# Substitutions in a minibinder for an EVE domain-containing protein

The starting design is an 84-residue helical minibinder set against a mostly looped surface of an EVE domain-containing protein from Roseibium sp. TrichSKD4. Its structures, and every effect on binding described here, come from computational prediction rather than measurement.

Target: MSSVLPDGRNMWIRAFYDFNPEEAGYVGWTNESGQVRALRELNDGDLMLIYGASSAQTKKHMRSHVLGFVEIEARPIRDFEKASEASQLEKKNSGEANLWTYALPIHRAWRALDKLSIERIAPVTYNRAAGQGIGVWGQPLTPDEIATALKIKVTEFALKNPLTD

Starting design: SLEKMEELIEQLKKLSLKELKEIIQEVNEKAKEDPKYNFLIPFVKQIYFAKKNGEEPNYNFGKEIAAEFDEELYDYLFSLVRSR

Folding the sequences together gives this model.
């Protein structure tokens, strides 16, 4: 049974190498300026449409496809405030301990139920982000792209470590 | 530049999985001193996983992170490759 995404929110798209918000509990930037920009431009409860990065680090079936959505809290945290012990160990073992450490908490998350190309959902914004090399920073969707994204069939899933603040 | 990024990909492709892991470890240590070097890790990991998966590295991935690369990052990574 599909769920319904909240309406009336700003929405960004963003590339992830993997989509496991139940383990991570946050959206991160490696550079503080990314977090500062997000806090300036997003309101509490705004959404991010997540798609798979085209990196070989991303599983083949996920690359350039819509993976799901997250609802963020507009407050700054560091990654260790939300990451599970397993997630922190995985980051350390993969050589990424210092990546994505400037973060915003995730409040709710949804998985997309259909296999959808991100370019078909957000052609303007996706192609701009790809051409500028900023897909992993996040970019606001146009109003038409938001309307299209809101029609995507999703299922909400529980986070293992819901917000503690 | 895209030209330097392509050249770097071609050189990294020649390294073994062990050598690529060693480079990742060295970058991780460097990044403790200067956090901007952290951006090299997903780049090198892309090459590592492409080799592990038996596929070609994805050039479009470089476009997704290109804004984070400056000349110093290119020079550093080239020096690590040459030292192998």
């Amino acid at each position: 049974m599909s769920s319904v995404l909240p309406d009336g929110r700003n929405m960004w798209i963003r590339a992830f190498y993997d989509f496991n918000p139940e383990e991570a509990g946050y959206v991160g930037w490696t550079n503080e300026s990314g977090q500062v920009r997000a806090l300036r431009e997003l309101n509490d409860g705004d959404l991010m449409l997540i798609y798979g990065a085209s990196s070989a680090q991303t599983k083949k079936h996920m690359r350039s496809h819509v993976l799901g959505f997250v609802e963020i809290e507009a407050r700054p945290i560091r990654d260790f405030e939300k990451a599970s012990e397993a997630s922190q160990l995985e980051k350390k073992n993969s050589g990424e301990a210092n990546l994505w450490t400037y973060a915003l908490p995730i409040h709710r998350a949804w998985r997309a139920l259909d296999k959808l190309s991100i370019e078909r959902i957000a052609p303007v914004t996706y192609n701009r982000a790809a051409g500028q090399g900023i897909g992993v920073w996040g970019q606001p969707l146009t109003p038409d792209e938001i309307a299209t994204a809101l029609k995507i069939k999703v299922t909400e899933f529980a986070l293992k470590n819901p917000l503690t603040d | 530049s895209l030209e330097k990024m392509e050249e770097l990909i071609e050189q990294l492709k020649k390294l073994s999985l062990k050598e690529l892991k060693e480079i990742i470890q060295e970058v991780n240590e460097k990044a403790k001193e200067d956090p901007k070097y952290n951006f090299l890790i997903p780049f090198v990991k892309q090459i590592y996983f492409a080799k592990k998966n038996g596929e070609e590295p994805n050039y479009n991935f470089g476009k997704e992170i290109a804004a984070e690369f400056d000349e110093e990052l290119y020079d550093y990574l080239f020096s690590l490759v040459r030292s192998r």

Binder helix 3 runs from Asn38 and Phe39, near target Thr30, to Gln46 and Phe49, against target Ala56. A loop places binder Glu55 by target Arg63 and binder Asn58 by target Ser54. Helix 4 then reaches from target Tyr17 to Trp137.

Each mutant is built on, and compared with, the working design, meaning the best so far. Residues belong to the binder unless marked as the target's.

## P42F, F49I and K63F

This mutant is predicted to be less able to bind, and it has no reliable pose. Pro42 normally nestles against target Tyr17 and Leu99, Phe49 covers target Ala56 and Gln57, and the Lys63 backbone hydrogen-bonds to target Gly133. Phenylalanine may be too bulky for proline's spot, though any of the substitutions could be responsible.

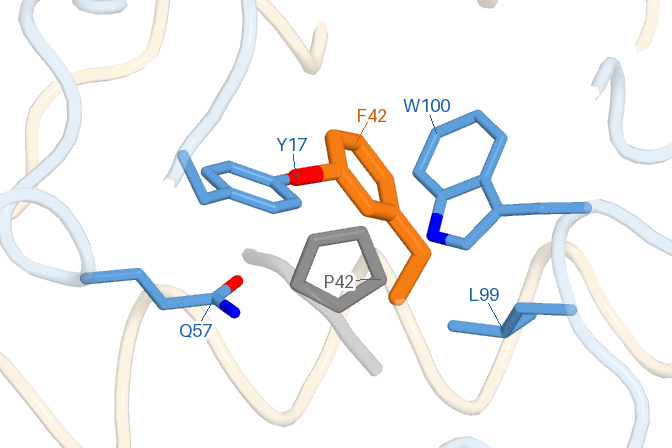
P42F near target Tyr17, Gln57 and Leu99, with the old side chain gray, the new one orange and target residues blue. Here and below, any dashes link polar atoms that lie close in one sampled model; some don't hold up in repeat predictions, and the text doesn't count them.

## K45V, K63G and A67K

Predicted binding is diminished by these substitutions, and the model cannot place the binder with confidence. Lys45 forms a salt bridge with target Glu96 and a hydrogen bond to the target Ser94 backbone, and valine's side chain can do neither. Glycine at 63 may also destabilize helix 4.

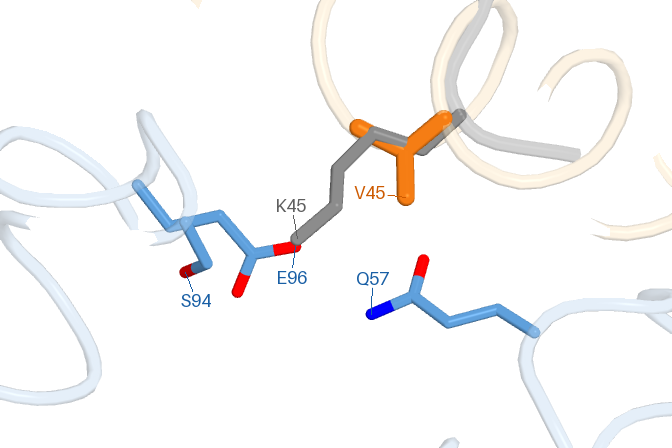
K45V, overlaid on the earlier pose, with target Gln57, Ser94 and Glu96.

## P42G, E64Q and A66T

With these substitutions, the binder's hold is expected to loosen. No clear pose emerges. Glycine removes the ring that meets target Tyr17 and Leu99, while glutamine takes the charge from Glu64, a hydrogen-bond partner of target Ser54. Ala66 only grazes target Gly133.

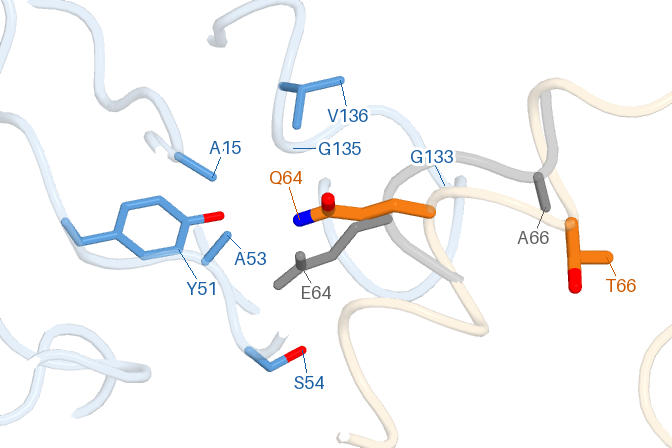
E64Q and A66T, overlaid on the earlier pose, near target Ser54, Gly133 and Val136.

## K32T and P42N

Relative to the working design, this pair makes the modelled interaction weaker and its geometry uncertain. Lys32 has no lasting contact with the target, so suspicion falls on position 42. Like phenylalanine and glycine, asparagine may be a poor stand-in for a compact, nonpolar ring.

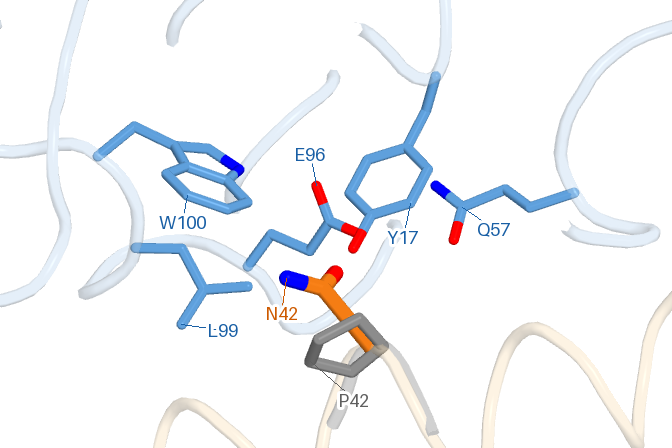
P42N, overlaid on the earlier pose, with target Tyr17 and Leu99.

## F61M and E68Q

This mutant is predicted to bind less strongly, with no settled placement. Phe61 lies against target Tyr17 and Ser55, and flexible methionine lacks its flat face. Glutamine at 68 could be a weaker acceptor than glutamate for the hydrogen bond with target Trp137.

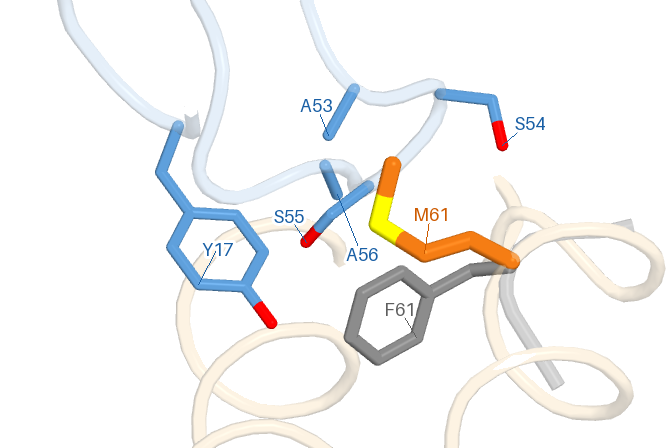
F61M, overlaid on the earlier pose, with target Tyr17, Ser54 and Ser55.

## K45S and A50I

These substitutions are thought to leave the binder less able to bind, and its pose is unresolved. Serine may be too short to reach Lys45's partners, target Ser94 and Glu96. Isoleucine adds bulk where Ala50 just brushes target Ala56.

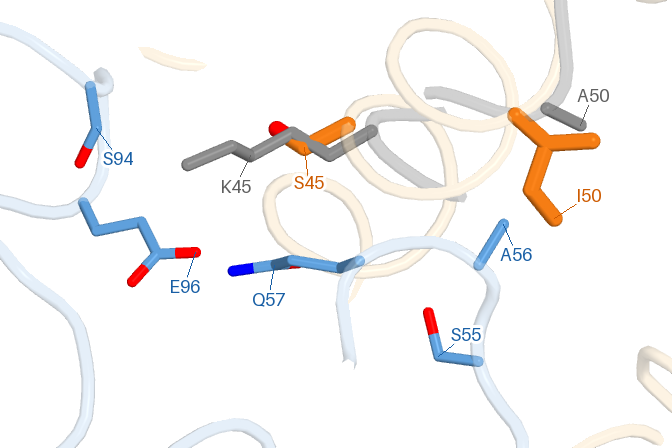
K45S and A50I, overlaid on the earlier pose, with target Ala56, Ser94 and Glu96.

## N28T and E68D

Predicted binding is essentially unaffected by this pair. Aspartate keeps both the hydrogen bond and the packing that Glu68 makes with target Trp137, suggesting that a shorter acid can serve here. Position 28 loses a marginal touch on target Gly95, and Phe39 gains contact with target Trp137. Neither substitution is kept.

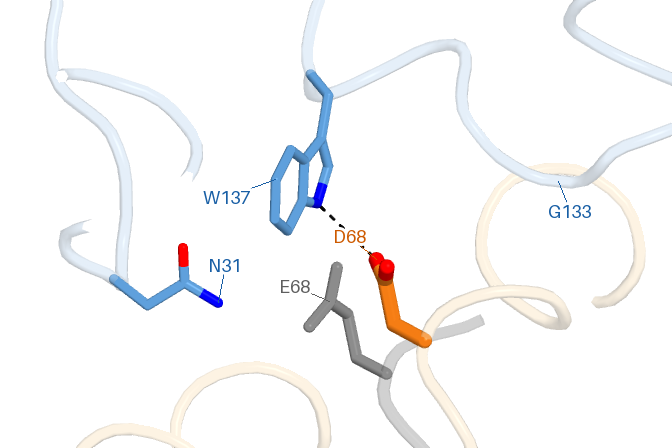
E68D with target Asn31, Gly133 and Trp137.

## N38H, F49I and E55H

Given these substitutions, the hold is predicted to loosen, and no dependable pose is found. Asn38 fits against target Thr30, Asn98 and Leu99, where a ring may be awkward. Isoleucine at 49 offers less flat surface than phenylalanine, and histidine at 55 cannot reproduce the salt bridge to target Arg63.

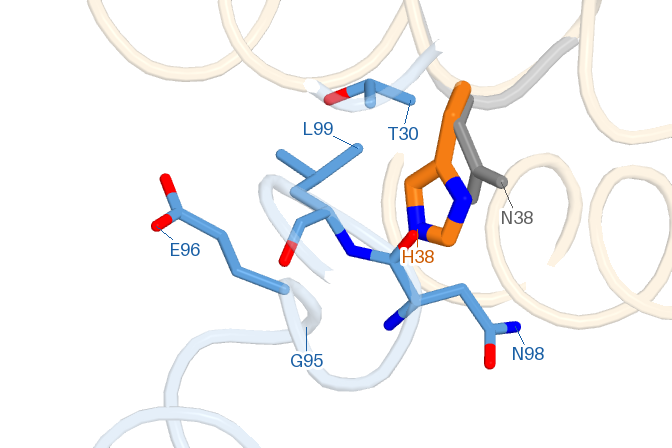
N38H, overlaid on the earlier pose, with target Thr30, Asn98 and Leu99.

## F49Q and E68F

This pair makes the computed interaction weaker, leaving the binder's position in doubt. Glutamine removes the aromatic cover over target Ala56 and Gln57. Phenylalanine at 68 might stack on target Trp137, but it cannot keep the side-chain hydrogen bond.

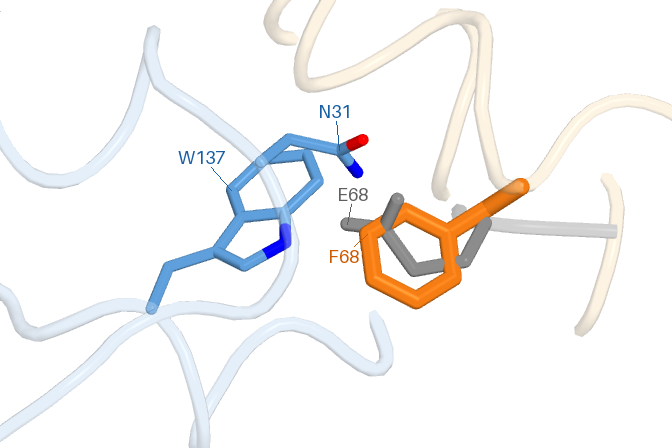
E68F with target Asn31 and Trp137.

## A50E, N58D and E68D

The mutant is expected to bind less strongly, and it lacks a convincing pose. E68D was tolerated alongside N28T, which points toward the other substitutions. Aspartate at 58 loses the amide hydrogens that Asn58 could donate to the target Ser54 backbone, and glutamate at 50 brings charge close to target Ala56.

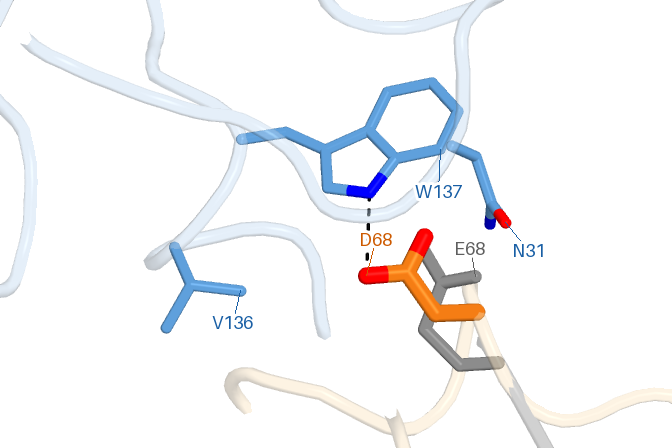
E68D with target Asn31, Val136 and Trp137.

## K45Q, A66Y and A67N

This mutant is thought to be less able to bind, and the model does not settle on an arrangement. Glutamine gives up the salt bridge to target Glu96, although it can still hydrogen-bond. Both alanines skim the target loop around Gly133, where larger side chains may not fit.

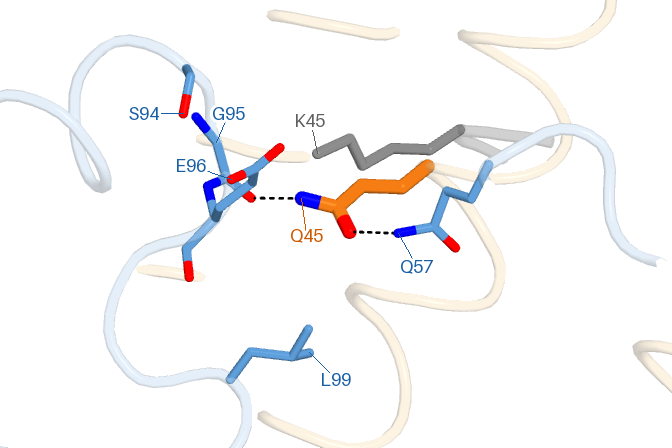
K45Q with target Gln57, Ser94 and Glu96.

## L2I, K45N and Q46E

Predicted binding is greatly enhanced by these substitutions, and the mutant becomes the working design. Where Gln46 simply rested on target Ser55 and Ala56, Glu46 adds hydrogen bonds to Ser55 and the Ala56 backbone. A carboxylate suits a loop offering hydroxyl and backbone NH groups.

Asn45 keeps the bond to the target Ser94 backbone but drops the salt bridge to target Glu96, so that bridge appears dispensable here. Ile2 stays clear of the target. Elsewhere, Lys21 and Asn53 gain bonds to the backbones of target Asn93 and Ala56, respectively, while Pro42 leaves target Tyr17 and Lys63 releases target Gly133. The new bonds at 46 are a plausible cause, but no mutant isolates them.

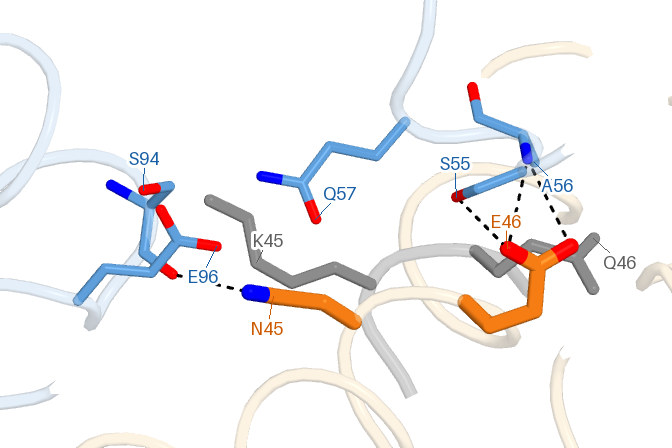
Q46E and K45N with target Ser55, Ala56, Ser94 and Glu96.

## I24F, N58S and F61M

With these substitutions, the hold is expected to loosen sharply, and the pose becomes unreliable. Asn58 now bonds to both the backbone and side chain of target Ser54, which serine may be too short to do. Methionine again removes the ring beside target Tyr17, and phenylalanine at 24 could crowd target Ser94 and Gly95.

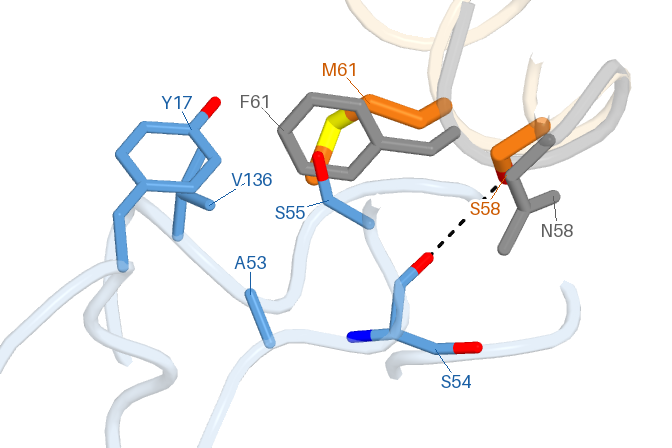
F61M and N58S with target Tyr17, Ser54 and Ser55.

## E55M, N60Y and E64N

These substitutions make the predicted interaction far weaker, with no trustworthy pose. Methionine cannot pair with the charge of target Arg63, and asparagine shortens a side chain that now lies along target Gly131 and Gly133. Asn60 has no steady contact to lose.

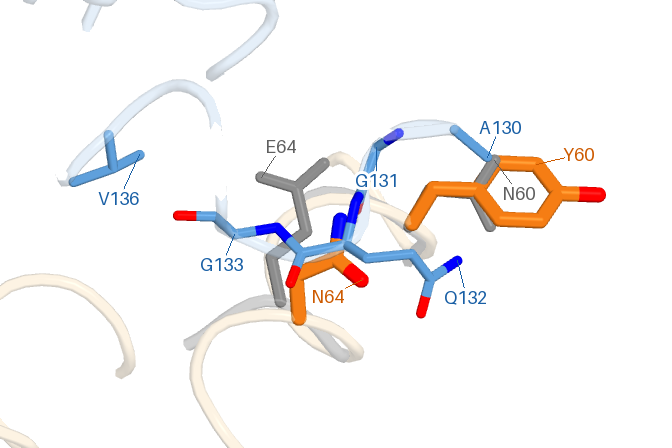
E64N and N60Y, overlaid on the earlier pose, with target Gly131, Gln132 and Gly133.

## F39L and F61H

This mutant is predicted to bind more strongly, and it becomes the working design. His61 preserves the packing on target Tyr17 and Ser55 and adds a hydrogen bond to Tyr17. Unlike methionine, it keeps a flat ring, and unlike phenylalanine, it has nitrogens to pair with a tyrosine hydroxyl. Leu39 lets go of target Thr30 and Asn31 but stays on target Trp137. Either substitution could contribute.

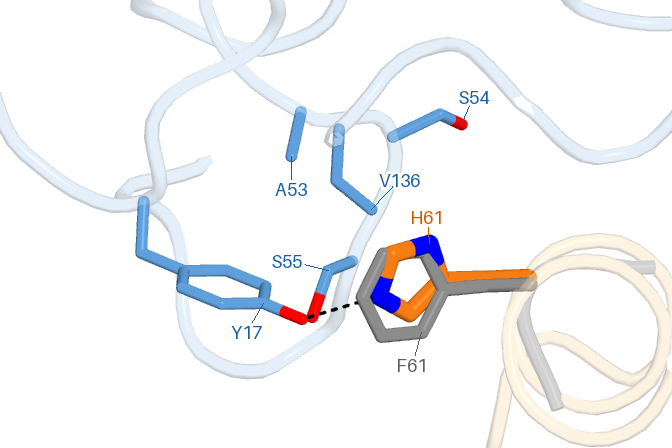
F61H with target Tyr17, Ser54 and Ser55.

## M5F, G62L and R82K

These substitutions are thought to leave the binder better able to bind, and all are carried forward. None of the positions touches the target consistently, before or after, so direct contacts do not explain the gain. Replacing glycine may steady helix 4. Meanwhile, His61 gains packing on target Trp137 as Glu68 loses it, Glu64 bonds to the target Gly131 backbone, and Asn38 packs against target Asn98.

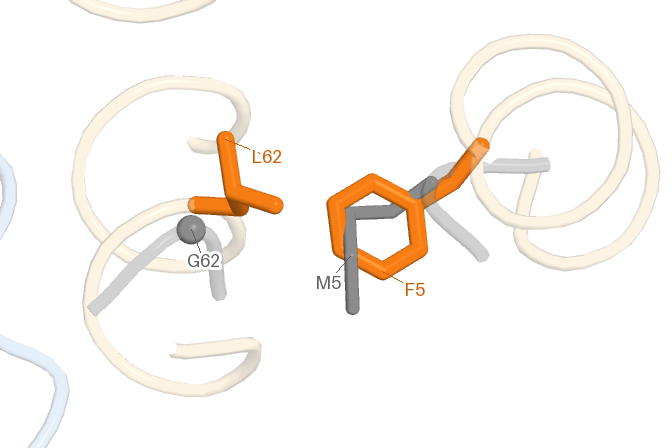
M5F and G62L, with no target residue close enough to be drawn.

## K21L, N58L and E68D

Predicted binding is greatly diminished by these substitutions, and the binder shifts on the target. Leu58 touches target Ser54 and Ser55 but loses asparagine's hydrogen bonds, a likely cost. Asp68 finds a bond to target Asn31, and position 21 loses its slight contact with target Asn93. Along helix 3, Asn38, Pro42 and Asn45 part from target Leu99, Ile134 and Ser94, respectively.

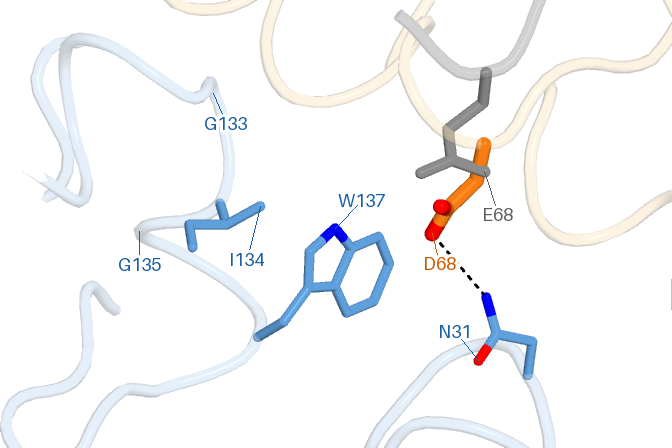
E68D with target Asn31, Ile134 and Trp137.

## N45Y, E55M and N58Q

Given these substitutions, the hold is predicted to loosen greatly, and no firm pose remains. Tyrosine is much larger than the asparagine that bonds to target Ser94, and methionine removes the salt bridge to target Arg63. Glutamine keeps an amide at 58 but may overshoot target Ser54.

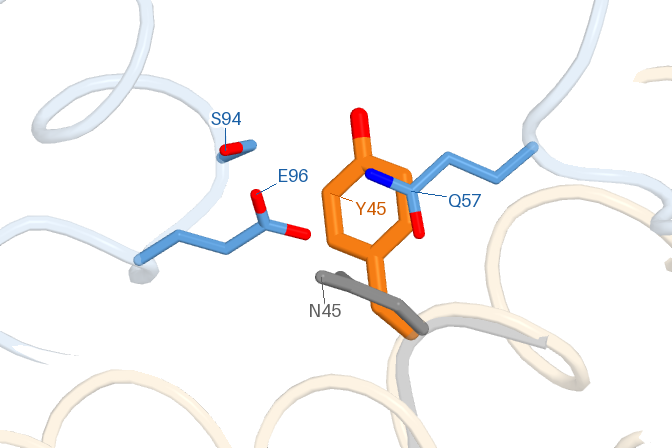
N45Y, overlaid on the earlier pose, with target Gln57, Ser94 and Glu96.

## The final design

The best design overall carries L2I, M5F, F39L, K45N, Q46E, F61H, G62L and R82K. It is predicted to bind far better than the start, with a confidently modelled interface.

Final design: SIEKFEELIEQLKKLSLKELKEIIQEVNEKAKEDPKYNLLIPFVNEIYFAKKNGEEPNYNHLKEIAAEFDEELYDYLFSLVKSR

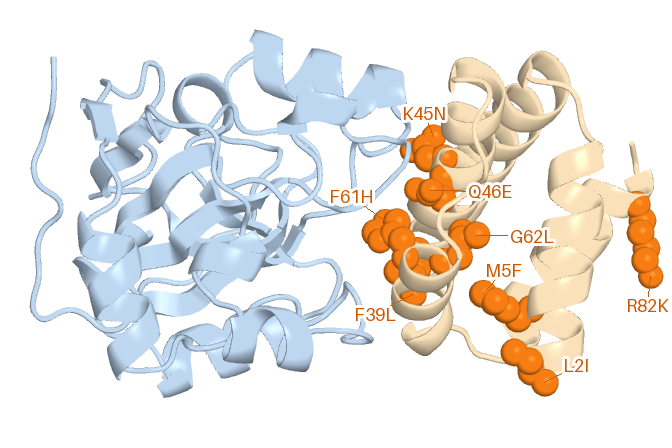
The final complex, with the target pale blue, the binder pale orange and side chains that differ from the start as orange spheres.

## What this target wants

The predictions favor polar side chains that meet the target's exposed loops. Around target Ser54 to Ala56, that means glutamate at binder position 46 and asparagines at 53 and 58. They also favor asparagine at 38 and 45 for the backbones of target Asn98 and Ser94, glutamate at 55 for target Arg63, and glutamate at 64 for target Gly131.

For packing, they favor compact Pro42 against target Leu99 and Ile134, Leu39 and Ile65 on target Ile134, and aromatic Phe49 over target Ala56 and Gln57. Position 61 appears to suit a ring, especially one that can hydrogen-bond to target Tyr17.

The predictions discourage replacing Pro42, Phe49, Glu55 or Asn58, putting methionine at 61, and enlarging the alanines at 50, 66 and 67. Every mutant that does so fares worse, though each carries other substitutions that may share the blame.